The target was cellular retinoic acid-binding protein 2-like isoform X2 from Lineus longissimus.

Target sequence: MPVNLSGTWKPVSSENFEELGNKLGVSSIKISAAKGGEQAITQTGDNLEHVKVVTTAAVVFKKTSEYTVGVPFEDKDPADNVWKCNASWEGDSLVVNAECEKKNFKQVITRKMEGAEMVMTYELTAPDGNLKCTRRFQKKD

Starting nanobody, numbered sequentially along the chain: QVQLVESGGGLVQAGGSLRLSCAASGSISGILAMGWYRQAPGKQRELVAAISSKGIILYADSVKGRFTLSRDNAKNTVYLQMNSLKPEDTAVYYCNVRGRRSYWGQGTQVTVSS

Predicted structure:
């Protein structure tokens, strides 16, 4: 079932975000800025299948991801790792399965609603150990 | 409307090979992706392999290194070369074409005996 996550979302809690950023090779300055970053999500199409996510963290950082559910795409993270991705609906969740072939990383990124919060999880599988990051966002009105 | 014609399924012994094909016809402008899903009895339909119009290919982990997806753009046809088949690959395989709408084939049975 498609889920509607359109809106501007501010983070209200993060667990293991620094650890995730370090594992991916993101600089500490970018990790700190991104932790406070707002996500503007725009979903369009008859089944909300076109997704655009704009993350704005500090004045100098902006990352845009744009994709269609069910259509393979490439994306880069803040450390310039290249991920091959596919998005799908799983229950009430928007799920992105991603892999970085160069580092042999796999990641499952989930967004779902829990009450008024959007809960975002990152489940990273890596050769030297796995980790899970959980972030919670409130809609900015 | 898009019409999908699937072929190439059947019965094969473990370790064998099969090649599936899916030809799309009709109002096929605006195709964003083509690929294959499969469904075993009592299980959810799962992605096997898909290719985007930009040429980005993804495979399920369970088939990597054994299956190869290819596309003939002139014929709007995708092929799934399935090598080193295992009994776990037994399922109905569905062609999928994604554009403004998602179109599904009727399915073709693949059965891998031990």
């Amino acid at each position: 079932m498609p889920v509607n996550l359109s809106g501007t979302w501010k983070p209200v809690s993060s667990e293991n975000f620094e650890e995730l950023g370090n594992k991916l090779g993101v600089s500490s300055i970018k990790i700190s800025a991104a932790k406070g970053g707002e996500q503007a999500i725009t979903q369009t199409g008859d089944n909300l299948e076109h997704v655009k996510v704009v993350t704005t963290a500090a004045v100098v950082f902006k990352k845009t991801s744009e994709y269609t559910v069910g259509v393979p795409f490439e994306d880069k993270d803040p450390a310039d790792n290249v991920w091959k991705c596919n998005a799908s609906w799983e229950g009430d969740s928007l799920v992105v399965n991603a892999e970085c072939e160069k580092k042999n990383f796999k990641q499952v990124i989930t967004r779902k609603m829990e009450g008024a919060e959007m809960v975002m999880t990152y489940e990273l599988t890596a050769p030297d150990g796995n980790l899970k990051c959980t972030r919670r966002f409130q809609k900015k009105d | 409307q898009v019409q999908l014609v699937e072929s190439g399924g059947g019965l094969v012994q473990a370790g064998g090979s099969l090649r599936l094909s899916c030809a799309a016809s009709g109002s096929i402008s605006g195709i964003l992706a083509m690929g294959w899903y499969r469904q075993a009895p009592g299980k959810q339909r799962e992605l096997v392999a898909a290719i985007s119009s930009k040429g980005i290919i993804l495979y399920a982990d369970s088939v990597k290194g054994r299956f190869t997806l290819s596309r003939d753009n002139a014929k709007n046809t995708v092929y799934l070369q399935m090598n080193s088949l295992k009994p776990e690959d037994t399922a109905v395989y569905y062609c999928n074409v994604r554009g403004r709408r998602s179109y599904w084939g009727q399915g073709t049975q693949v059965t891998v005996s031990s």

Every structure and effect on binding described here was computed, not measured.

## Mutant 1

The starting nanobody, the first template, received L to P at position 32 in CDR1 and I to W at position 56 in CDR2. L32 had rested on target V71, and I56 on target P72, F73 and E74. Modeling suggested that the binder lost much of its affinity. No reliable pose emerged. Proline may have distorted its loop, or tryptophan crowded the interface, but the effects could not be separated.

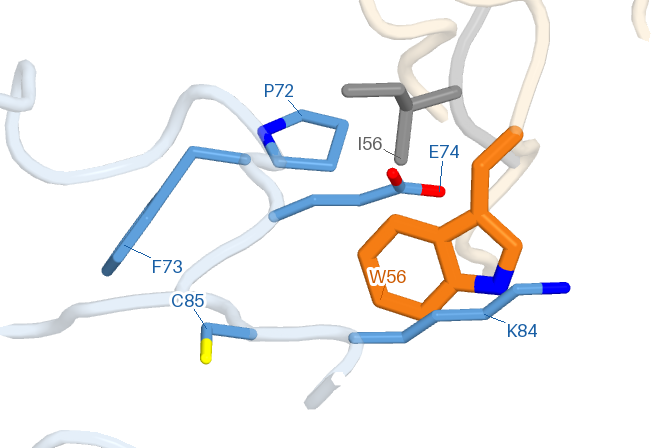
I to W at position 56, with the old side chain gray, the new one orange, and target residues including P72, F73 and E74 blue. Only one of the repeated predictions is pictured each time, with dashes for its possible hydrogen bonds; only those that persist from model to model count as bonds in the text.

## Mutant 2

This mutant combined I to L at position 57 in CDR2 with R to F at position 98 in CDR3. I57 had only grazed target K84, while R98 had lain against target G70 and V71. After these mutations, the binder was predicted to bind far more loosely. Its placement became uncertain. Replacing a flexible, charged arginine with an aromatic ring was the more drastic change, though either could have been responsible.

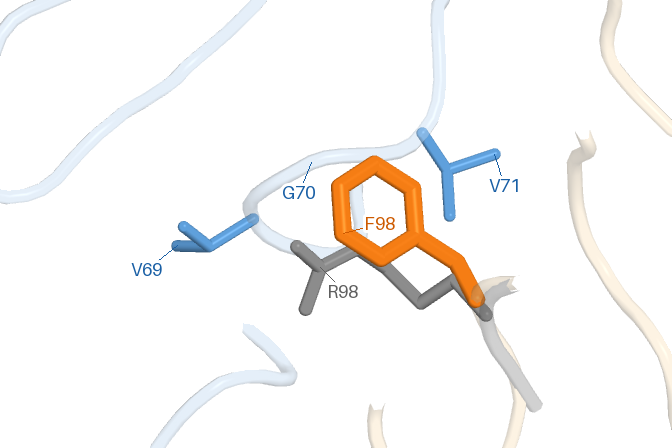
R to F at position 98, laid onto the template's pose beside target V69, G70 and V71.

## Mutant 3

Next came L to F at position 32, where leucine had touched target V71. This mutant was expected to bind much less tightly than the template. It found no dependable pose. Since phenylalanine is also hydrophobic, its size or shape was the likelier problem.

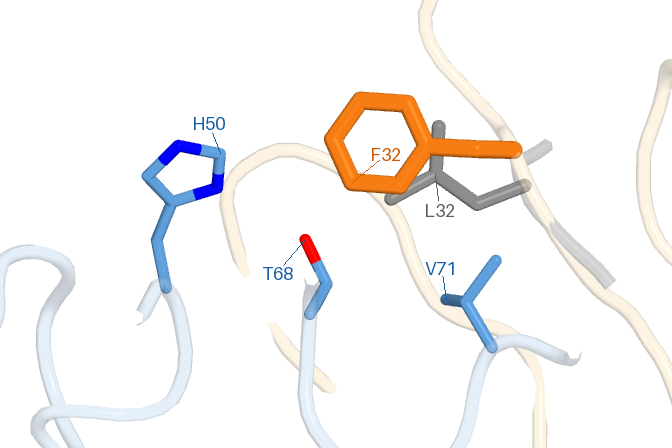
L to F at position 32, near target H50, T68 and V71.

## Mutant 4

R to N at position 98 shortened and neutralized the side chain lying on target G70 and V71. When the binder took on this mutation, its predicted engagement was severely impaired. The complex could not be modeled confidently. Asparagine may have lacked the reach or charge that arginine supplied.

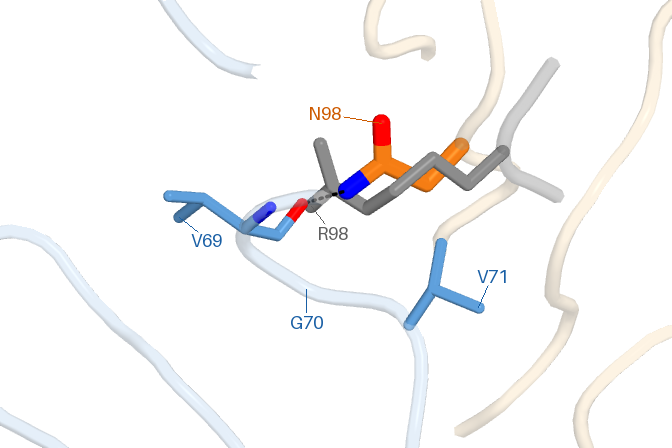
R to N at position 98, near target V69, G70 and V71.

## Mutant 5

I to F at position 56 put a ring where isoleucine had met target P72, F73 and E74. The upshot was much worse predicted binding. No clear pose remained. Together with the earlier tryptophan, this suggested that aromatic bulk fitted poorly against this part of the target.

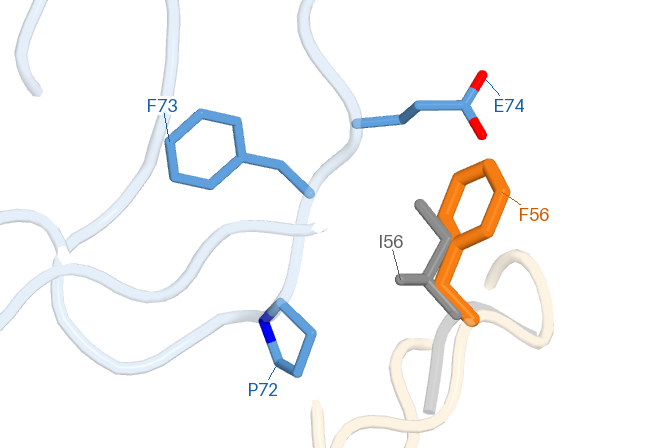
I to F at position 56, facing target P72, F73 and E74.

## Mutant 6

A to R at position 50 and S to R at position 52 replaced small CDR2 residues that had both touched target P72. Following these mutations, the modeled complex showed greatly impaired binding. Its geometry was unresolved. Long, charged side chains probably had little room around the nonpolar proline ring, although neither was tested alone.

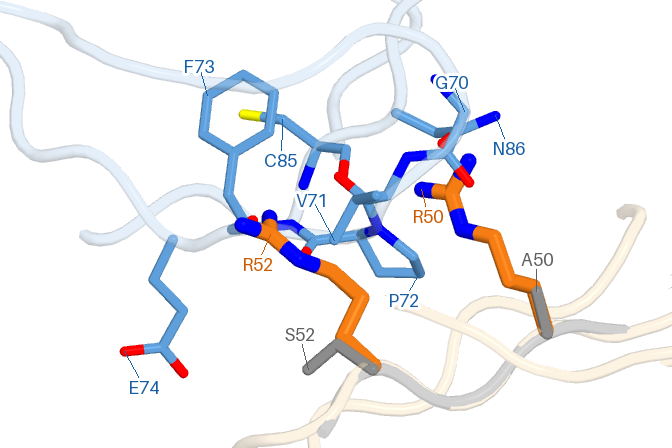
A to R at position 50 and S to R at position 52, laid onto the template's pose around target V71, P72 and F73.

## Mutant 7

L to G at position 32 removed the side chain touching target V71, and I to Y at position 57 enlarged the one brushing target K84. Modeling suggested a large loss of affinity. The binder had no trustworthy placement. Glycine may have cost packing and loosened CDR1, but tyrosine could also have contributed.

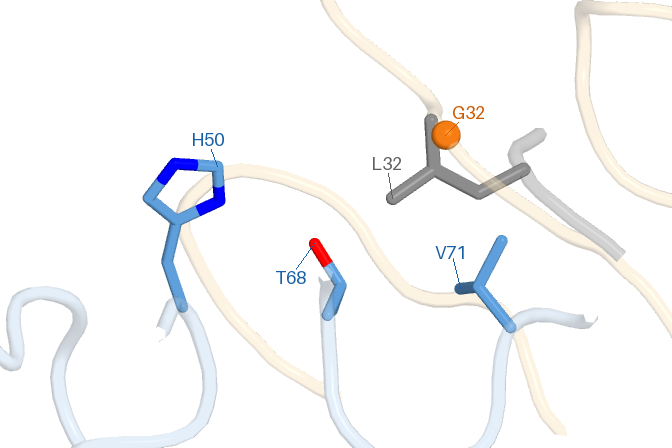
L to G at position 32, beside target H50, T68 and V71.

## Mutant 8

L to I at position 32 exchanged the residue on target V71 for its isomer. After this mutation, the binder was expected to hold far more loosely. There was no reliable pose to explain why. Isoleucine branches closer to the backbone, so leucine's particular shape may have mattered, either for the contact or for the loop's conformation.

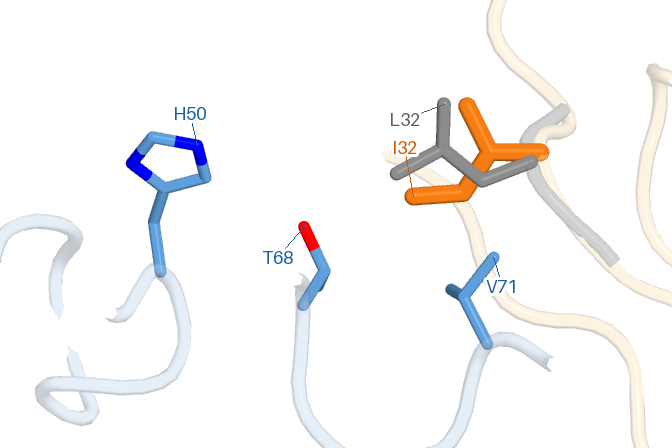
L to I at position 32, with target H50, T68 and V71.

## Mutant 9

S to N at position 52 introduced a larger polar group where serine had met target P72. The mutant was predicted to bind much less tightly than the template. Its pose was uncertain. As with arginine here, a plausible reading was that the space beside the proline suited only a small residue.

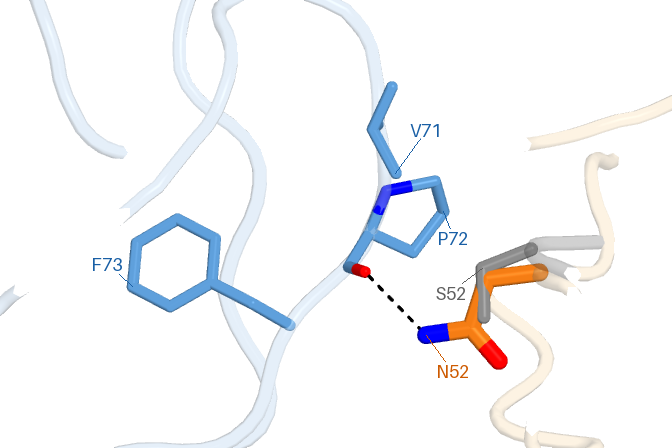
S to N at position 52, next to target V71, P72 and F73.

## Mutant 10

Two CDR3 mutations came together, R to K at position 98 and G to M at position 99. R98 had contacted target G70 and V71, whereas G99 had no consistent partner. When the binder took on this pair, its predicted engagement was enhanced, and the mutant became the template.

K98 still touched target V71 and formed a salt bridge with target E49, while the backbone of binder I57 gained a hydrogen bond to target K84. Lysine may have placed its charge more favorably while keeping a long stem for packing. M99 made no lasting contact but could have stiffened the loop, so neither mutation could take sole credit.

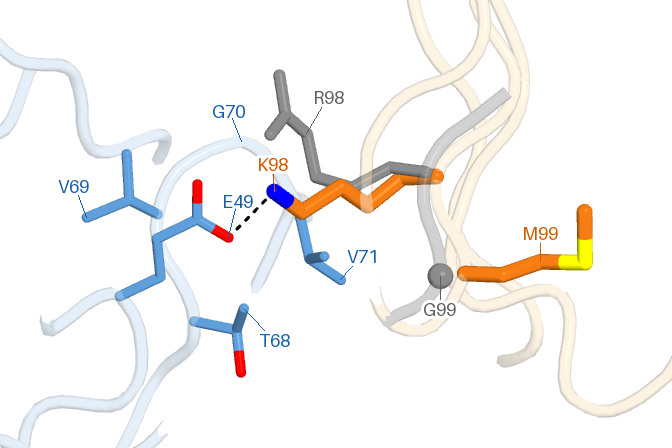
R to K at position 98 and G to M at position 99, near target E49, G70 and V71.

## Mutant 11

The new template received L to Y at position 32 and L to N at position 58. L32 had touched target V71, and L58, in CDR2, had covered target P72, K84, C85 and N86. Following these mutations, computed binding was sharply impaired. No convincing pose was found. Tyrosine may have misfitted as phenylalanine seemed to, and asparagine offered less nonpolar surface than leucine.

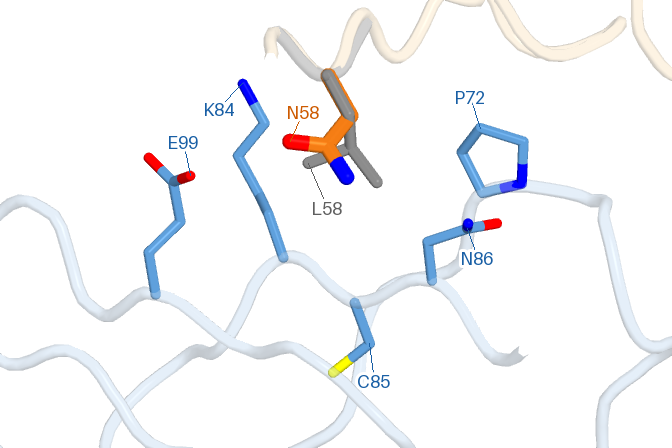
L to N at position 58, laid onto the template's pose over target P72, K84, C85 and N86.

## Mutant 12

A to V at position 33 enlarged the other CDR1 residue resting on target V71. Modeling suggested that affinity fell steeply. The binder could not be placed with confidence. Valine's extra methyl groups may have prevented the close approach that alanine allowed.

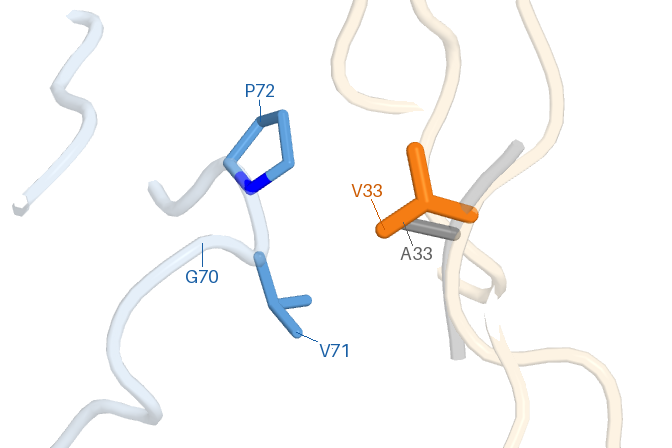
A to V at position 33, facing target G70, V71 and P72.

## Mutant 13

L to W at position 58 put a large aromatic group where leucine had contacted target P72, K84, C85 and N86. Modeling suggested that the binder gained substantial affinity, and this mutant became the template.

W58 kept those contacts and extended to target N97, A98 and E99. Binder I56 also gained packing against target K84, and binder K98 against target G70. The broad, flat indole probably spanned neighboring strands that leucine had covered only in part. Because the mutation came alone, the gain could be assigned to it.

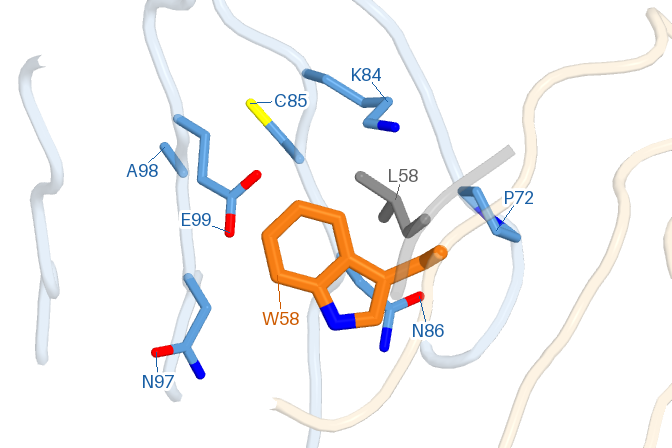
L to W at position 58, over target P72, K84 to N86 and N97 to E99.

## Mutant 14

This mutant carried W to N at position 58 and M to L at position 99. W58 had spanned target P72, K84 to N86 and N97 to E99, while M99 had no regular contact. After these mutations, the binder was predicted to bind far more loosely. No dependable pose remained. Losing the indole was the likelier cause, although it was not isolated.

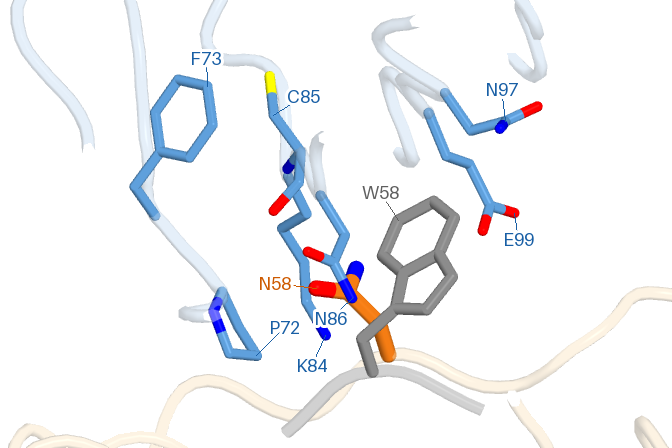
W to N at position 58, with target residues including P72, K84, N86 and E99.

## Mutant 15

A to L at position 50 enlarged a residue touching target P72, and W to H at position 58 shrank the ring covering that proline and the nearby strands. This mutant was expected to bind much less tightly than the template.

L50 touched target G70 as well as P72, but H58 kept only target P72 and N86. Target K84 lost its packing with binder I56 and its hydrogen bond with binder I57, and binder K98 left target G70. Histidine was probably too small for the patch, and leucine may also have wedged the surfaces apart.

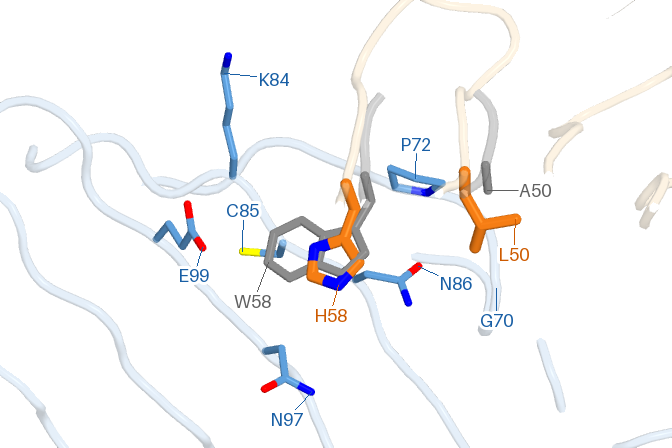
W to H at position 58 and A to L at position 50, near target G70, P72, K84 and N86.

## Mutant 16

K to S at position 98 replaced the lysine lying against target G70 and V71. When the binder took on serine, its predicted engagement was greatly impaired, and the template stayed as it was. S98 only skimmed target V71. Like asparagine earlier, serine was short and uncharged, suggesting that reach, positive charge or both mattered here.

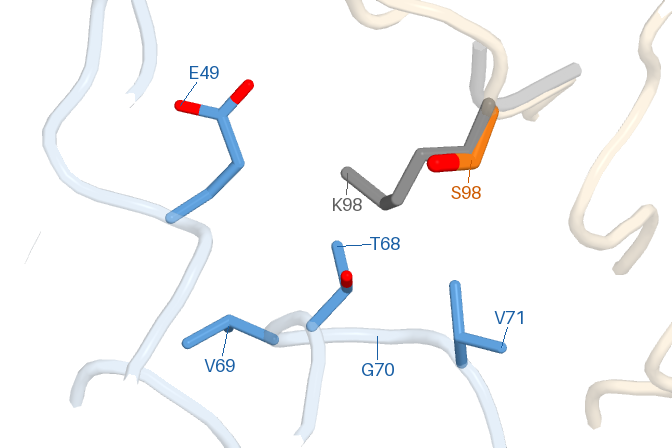
K to S at position 98, near target E49, G70 and V71.

## The final design and what the target favored

The best design was mutant 13, which carried L to W at position 58, R to K at position 98 and G to M at position 99. It had a confidently modeled interface and was predicted to bind far better than the starting nanobody.

Final sequence: QVQLVESGGGLVQAGGSLRLSCAASGSISGILAMGWYRQAPGKQRELVAAISSKGIIWYADSVKGRFTLSRDNAKNTVYLQMNSLKPEDTAVYYCNVKMRRSYWGQGTQVTVSS

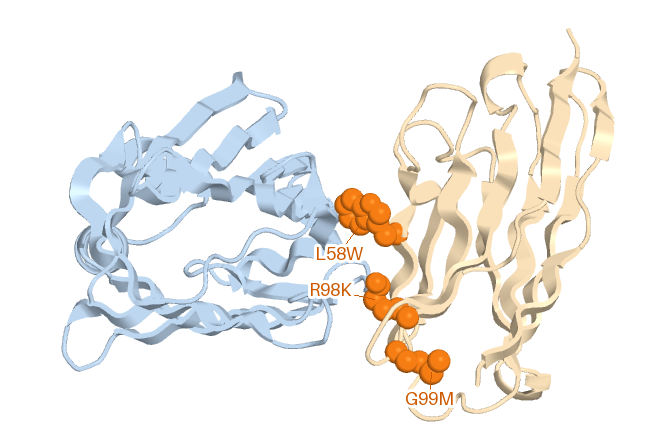
The final complex, with the target pale blue, the binder pale orange and the side chains that differ from the start as orange spheres.

The predictions favored a close fit around target V71 and P72. On the binder, that meant leucine at 32, small residues at 33, 50 and 52, and isoleucine rather than an aromatic residue at 56. Added bulk clearly paid off at 58, where tryptophan reached across the target strands bearing K84 to N86 and N97 to E99, next to the backbone hydrogen bond from binder I57.

At binder position 98, they favored a long, positive side chain against target G70 and V71, although the salt bridge to target E49 was absent from the final model. That model instead had salt bridges from binder D61 to target K106, binder K64 to target E99, and binder R100 and R101 to target D46. These binder residues were never mutated, and D61 and K64 also sat near like charges, so their net value remained unknown.

The predictions argued against reshaping binder L32, even to isoleucine, against crowding the small residues around target V71 and P72, and against short, polar side chains at binder position 98 and probably at 58.